The starting design was a 126-residue nanobody (VHH) directed at a DUF4224 domain-containing protein from Rhodobacterales. Every structure and outcome here was computed rather than measured, so each statement about binding rests on a prediction of the interface.

Target sequence: MAQGICRMTPVEVPVLELLMREREKALSPREWKFRLAGYGYEIRDVAGRQMVTKLPENTDLGFLPAQGC

Starting nanobody sequence: DVQLVESGGGLVQAGGSLRLSCAASGFTSGFSLMYWGRQAPGKGREWVSGINVVTGYTAYASSVKGRFTISRDNAKNTLYLQMNNLKPEDTALYYCVKDAILYDSSGNPIGSVSYWGQGTQVTVSS

Residues are numbered sequentially along each chain, not by an antibody scheme. The nanobody sat against a largely helical face of the target. The target's F34 lay among binder residues L33 and Y35 of CDR1, Y57 and A59 of CDR2, and the framework's W47. The target's R35 formed a hydrogen bond with binder Y35 and a salt bridge with binder D99. Further along CDR3, I101 and P109 rested on the target's Y39, while I110 and S112 made hydrogen bonds to the target.

Each round altered the running best, initially this design. The first substitution was G111V, at a CDR3 glycine that grazed the target's L18, R21 and Y39. The variant was predicted to bind more weakly than the running best. It could not be placed on the target with confidence, so no contacts were available to explain the loss.

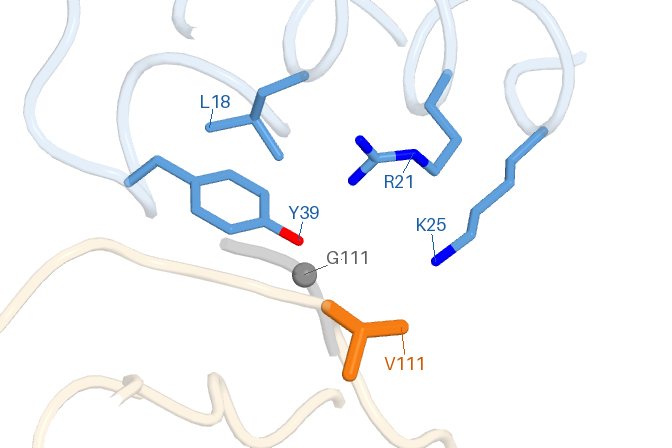
G111V near target L18, R21, K25 and Y39, with the old side chain gray, the new one orange and the target's residues blue. These views use one predicted model apiece and draw its polar contacts as dashes; the text counts only contacts that most of the models share.

The next round tried G50L in CDR2, where the glycine lay just within reach of the target's F34. Under G50L, predicted binding was far worse, and no reliable pose emerged. Glycine has no side chain, and a leucine may have intruded on the space the target's ring occupied.

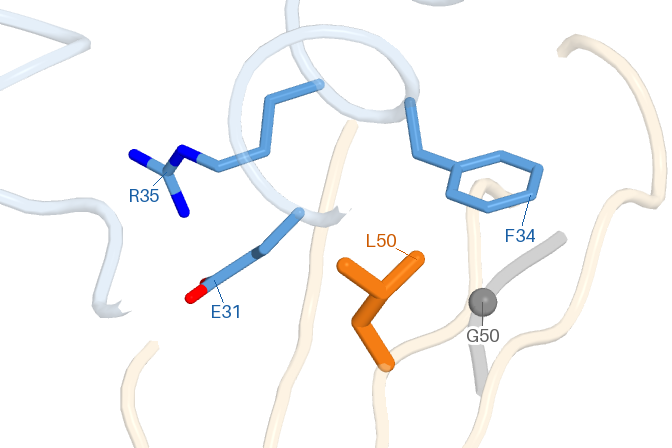
G50L with target E31, F34 and R35.

N52Q lengthened a CDR2 asparagine that brushed the target's F34, A37 and G38. As for its effect, modelled binding was essentially unchanged. The glutamine settled against A37 and G38, but its extra reach apparently brought little without close packing on F34.

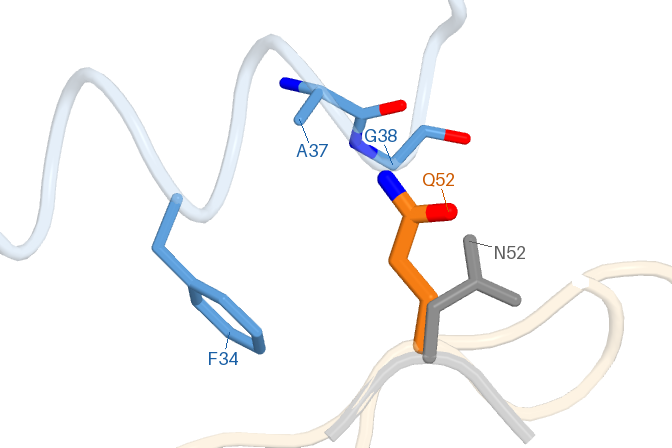
N52Q with target F34, A37 and G38.

S112N replaced a CDR3 serine that hydrogen-bonded to the target's K25 and Y39. Variant and running best were predicted to bind about equally. The asparagine kept both partners and added the target's E22, while binder Y60 lost a backbone hydrogen bond to the target's R30. A new hydrogen bond often gains little, since both partners must give up water to make it.

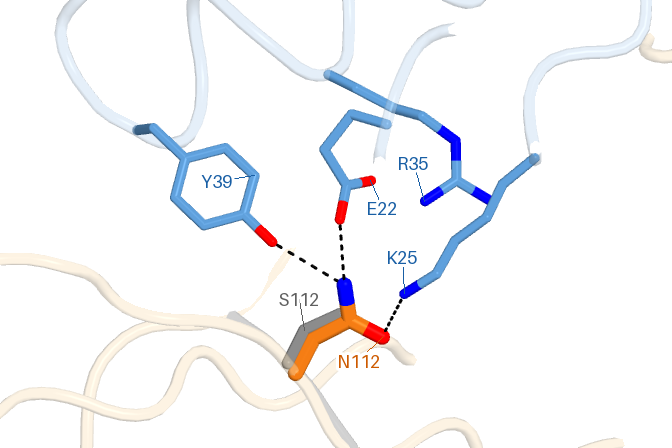
S112N with target E22, K25, R35 and Y39.

G50Y put an aromatic ring on the glycine at the edge of the target's F34. With it, computed binding was far worse, and the complex had no dependable arrangement. Aromatic rings can stack well, but there was probably no room here for a second one.

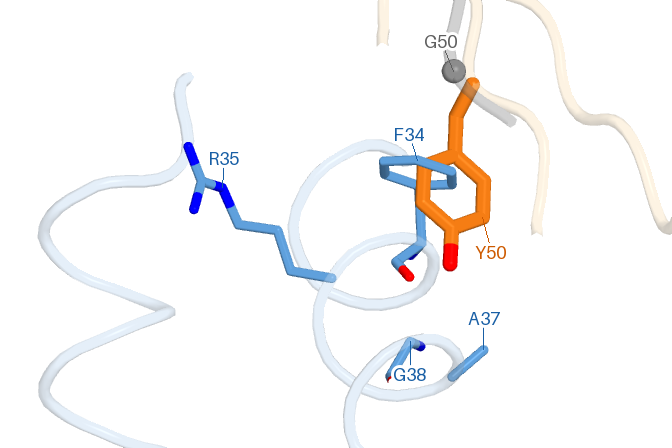
G50Y laid onto the earlier design's pose, with target F34, R35, A37 and G38.

L33M altered a CDR1 leucine that lay against the target's F34, R35 and G38. Predicted binding improved, and the variant became the running best. The methionine kept those three contacts and also reached the target's Y39, to which binder S112 gained a backbone hydrogen bond. A longer, unbranched hydrophobic chain plausibly suited the stretch between the two aromatic rings.

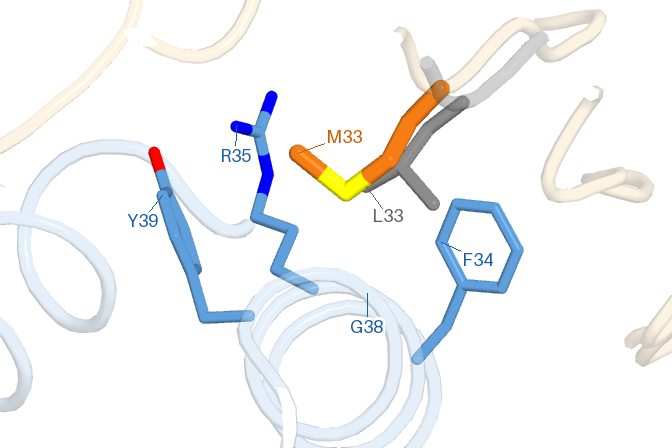
L33M with target F34, R35, G38 and Y39.

G50R then placed a long, charged side chain at the glycine bordering the target's F34. The variant was expected to bind far more weakly than the running best and had no trustworthy pose. Aliphatic, aromatic and charged replacements had now fared alike, which pointed to size as the shared problem.

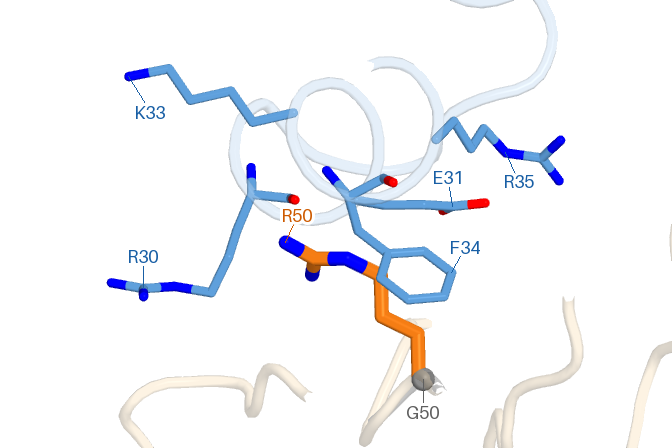
G50R laid onto the earlier design's pose, with target R30, E31, K33, F34 and R35.

T28I and M34D came together in CDR1. Binder T28 had no lasting contact with the target, and binder M34 only skimmed the target's F34. Under the pair, predicted binding was better, and both substitutions were carried forward. I28 still made no steady contact and D34 remained marginal, so the contacts did not explain the gain, and neither substitution could be credited alone.

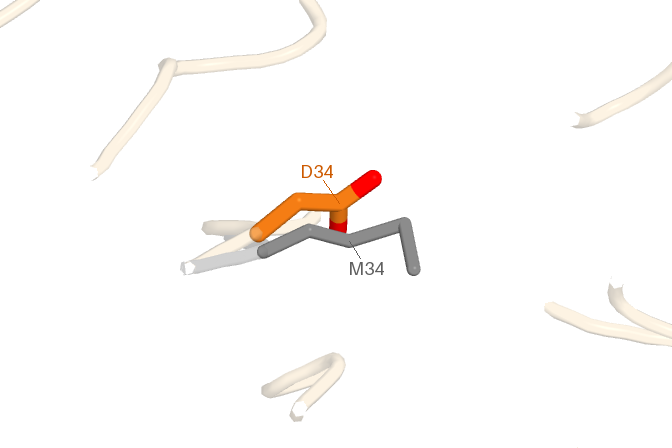
M34D, with no target residue close enough to be drawn.

P109I replaced a CDR3 proline that by then nestled against the target's L18, Y39 and Y41. Modelled binding suffered badly. The isoleucine retained L18 and Y39 but lost Y41. Proline restrains the backbone and offers a compact ring to aromatic neighbors, so the substitution may have cost both loop shape and fit.

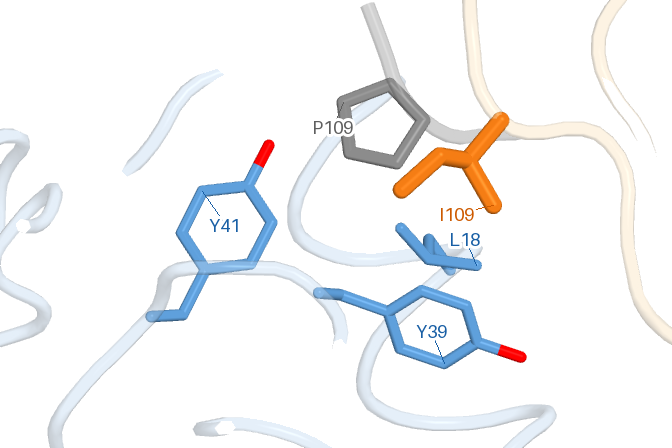
P109I with target L18, Y39 and Y41.

I51V and I101M were tested as a pair. Binder I51 in CDR2 was in faint contact with the target's F34, while I101 in CDR3 leaned on the target's Y39. Against the running best, the variant was predicted to bind far more weakly. Both new residues kept the same partners, leaving the drop unexplained and attributable to neither alone. Even conservative hydrophobic swaps can change a fit in ways that contacts do not reveal.

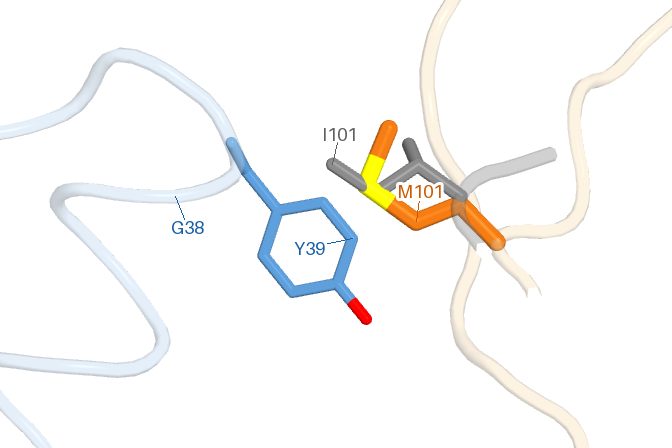
I101M with target G38 and Y39.

The following round combined N52S and Y57L in CDR2. The asparagine grazed the target's F34, A37 and G38, and the tyrosine lay firmly on F34 and A37. With both in place, computed binding was about the same. The serine only brushed F34 and G38, and the leucine held the tyrosine's partners loosely. This suggested that the ring at binder position 57 was not essential, at least alongside the serine.

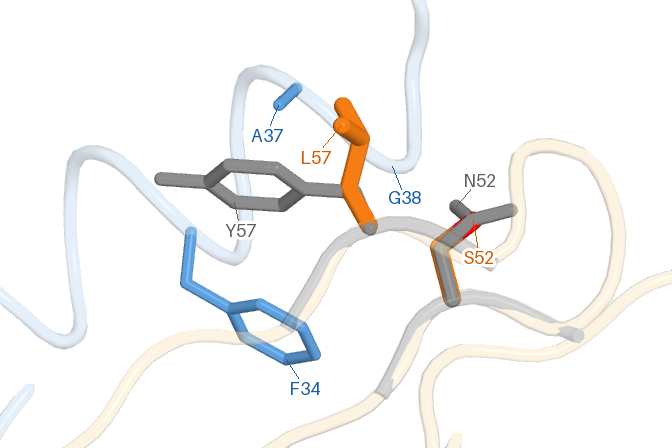
N52S and Y57L with target F34, A37 and G38.

N52V exchanged that same asparagine, with its light touch on the target's F34, A37 and G38, for a small hydrophobic residue. Predicted binding improved, making this the running best. The valine packed directly against F34 and G38. A compact nonpolar group probably matched the phenyl ring and the exposed glycine better than polar asparagine, glutamine or serine had.

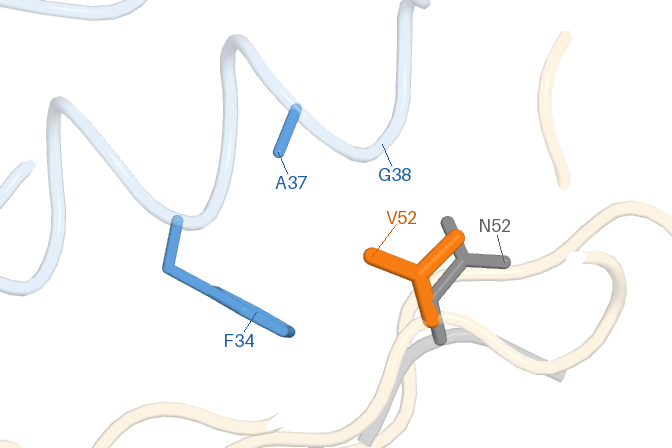
N52V with target F34, A37 and G38.

Y35R was paired with G111Y. Binder Y35 rested on the target's F34 and hydrogen-bonded to its R35, while binder G111 skimmed the target's L18 and Y39. The variant and the running best were expected to bind about equally.

The new arginine stayed on F34 and formed a salt bridge with the target's E31, but it sat near the like charge of the target's R35, which lost its salt bridge to binder D99. Binder Y111 made only glancing contacts, and S112 gained a backbone hydrogen bond to the target's Y39. The gains and losses may have cancelled.

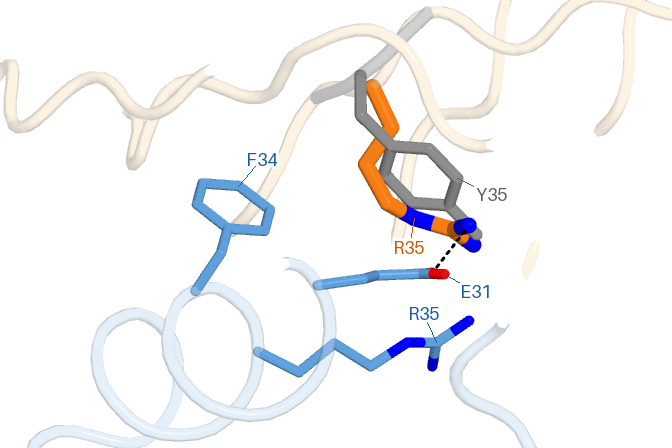
Y35R with target E31, F34 and R35.

S112N was tried again on the current running best, where the serine hydrogen-bonded only to the target's Y39. Under it, predicted binding was about the same. The asparagine once more bonded to the target's E22, K25 and Y39, reinforcing the impression that extra polar contacts here were worth little.

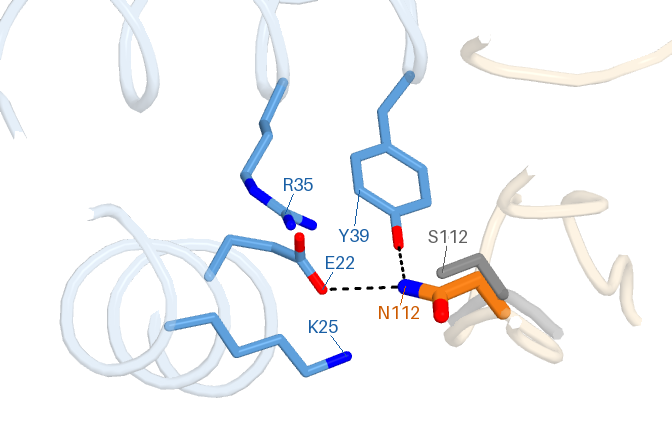
S112N with target E22, K25, R35 and Y39.

Y35M and G111T replaced the binder tyrosine that engaged the target's F34 and R35 and the glycine that grazed its L18 and Y39. Modelled binding was largely unaffected. The methionine packed against F34 and R35 without the hydrogen bond, and the threonine made a backbone hydrogen bond to Y39.

Elsewhere, binder S112 traded the target's Y39 for its E22 and K25, P109 lost the target's Y41, and D99 came near the like-charged E22. CDR3 seemed to have rearranged for no net benefit. Since tyrosine and threonine had both been accommodated at binder position 111 in paired substitutions, bulk alone was an unlikely explanation for the earlier valine result.

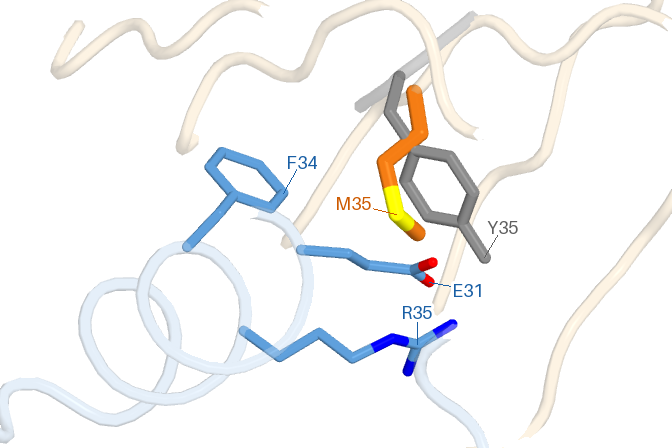
Y35M with target E31, F34 and R35.

V54A trimmed a CDR2 valine that made no consistent contact with the target. The variant was predicted to bind about as well as the running best. The alanine also stayed clear of the target, so there was presumably little to gain or lose.

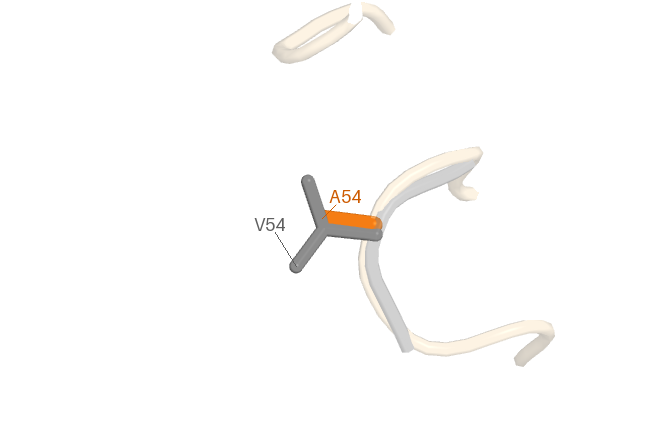
V54A, with no target residue close enough to be drawn.

V52N and V113F were introduced together. Binder V52 sat against the target's F34 and G38, whereas V113 in CDR3 had no steady partner on the target. Under the two, computed binding was worse. The restored asparagine only brushed F34, A37 and G38, and F113 formed no lasting contact. Binder Y35 lost its hydrogen bond to the target's R35, while S112 gained a backbone one to the target's Y39. Losing the valine's packing was a likely cause, given N52V on its own, though V113F could have contributed.

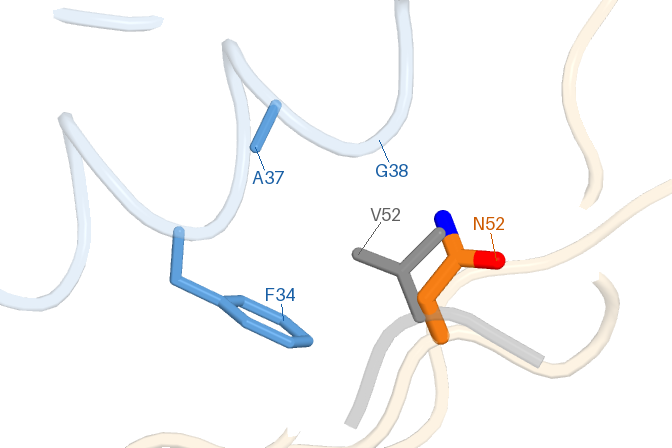
V52N with target F34, A37 and G38.

Y103F removed the hydroxyl from a CDR3 tyrosine that had no regular contact with the target. Predicted binding was essentially unaffected. The phenylalanine likewise stayed off the target, suggesting that the hydroxyl had played little part.

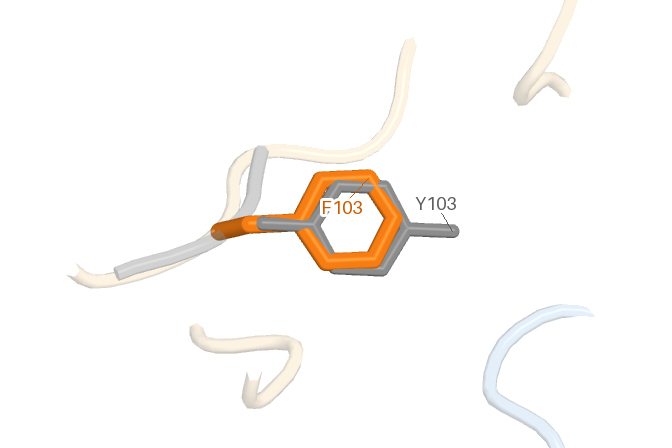
Y103F, with no target residue close enough to be drawn.

The best design overall carried T28I, L33M, M34D and N52V. It was predicted to bind far better than the start, with moderate confidence in the modelled interface.

Final nanobody sequence: DVQLVESGGGLVQAGGSLRLSCAASGFISGFSMDYWGRQAPGKGREWVSGIVVVTGYTAYASSVKGRFTISRDNAKNTLYLQMNNLKPEDTALYYCVKDAILYDSSGNPIGSVSYWGQGTQVTVSS

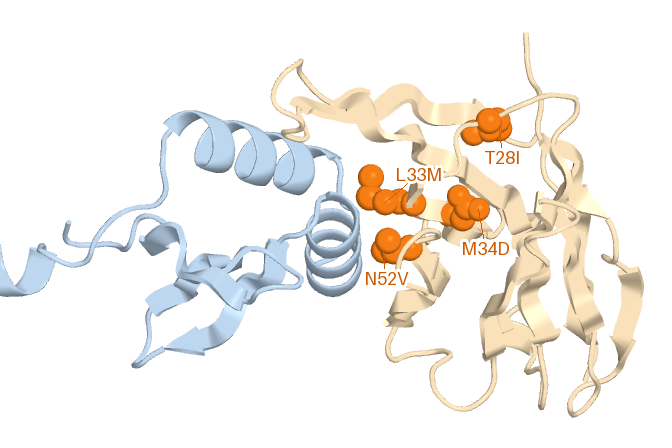
The whole final complex, with the target pale blue, the binder pale orange and the side chains that differ from the start as orange spheres.

For this target, the predictions favored close nonpolar packing along F34, G38 and Y39. On the binder, that meant a flexible methionine at 33 spanning both rings and a compact valine at 52, with Y35, W47, Y57 and A59 completing the surround of the target's F34. Binder positions 35 and 57 accepted alternatives in paired substitutions, without gain. In CDR3, the predictions favored keeping P109 against the target's L18, Y39 and Y41. The best design also retained binder D99 opposite the target's R35, and held I28 and D34, whose joint benefit went unexplained.

The predictions argued against bulky side chains at binder position 50, isoleucine at 109, valine at 111, and changing I51 and I101 together to valine and methionine. Extra hydrogen bonds from binder position 112 brought no predicted advantage over the serine.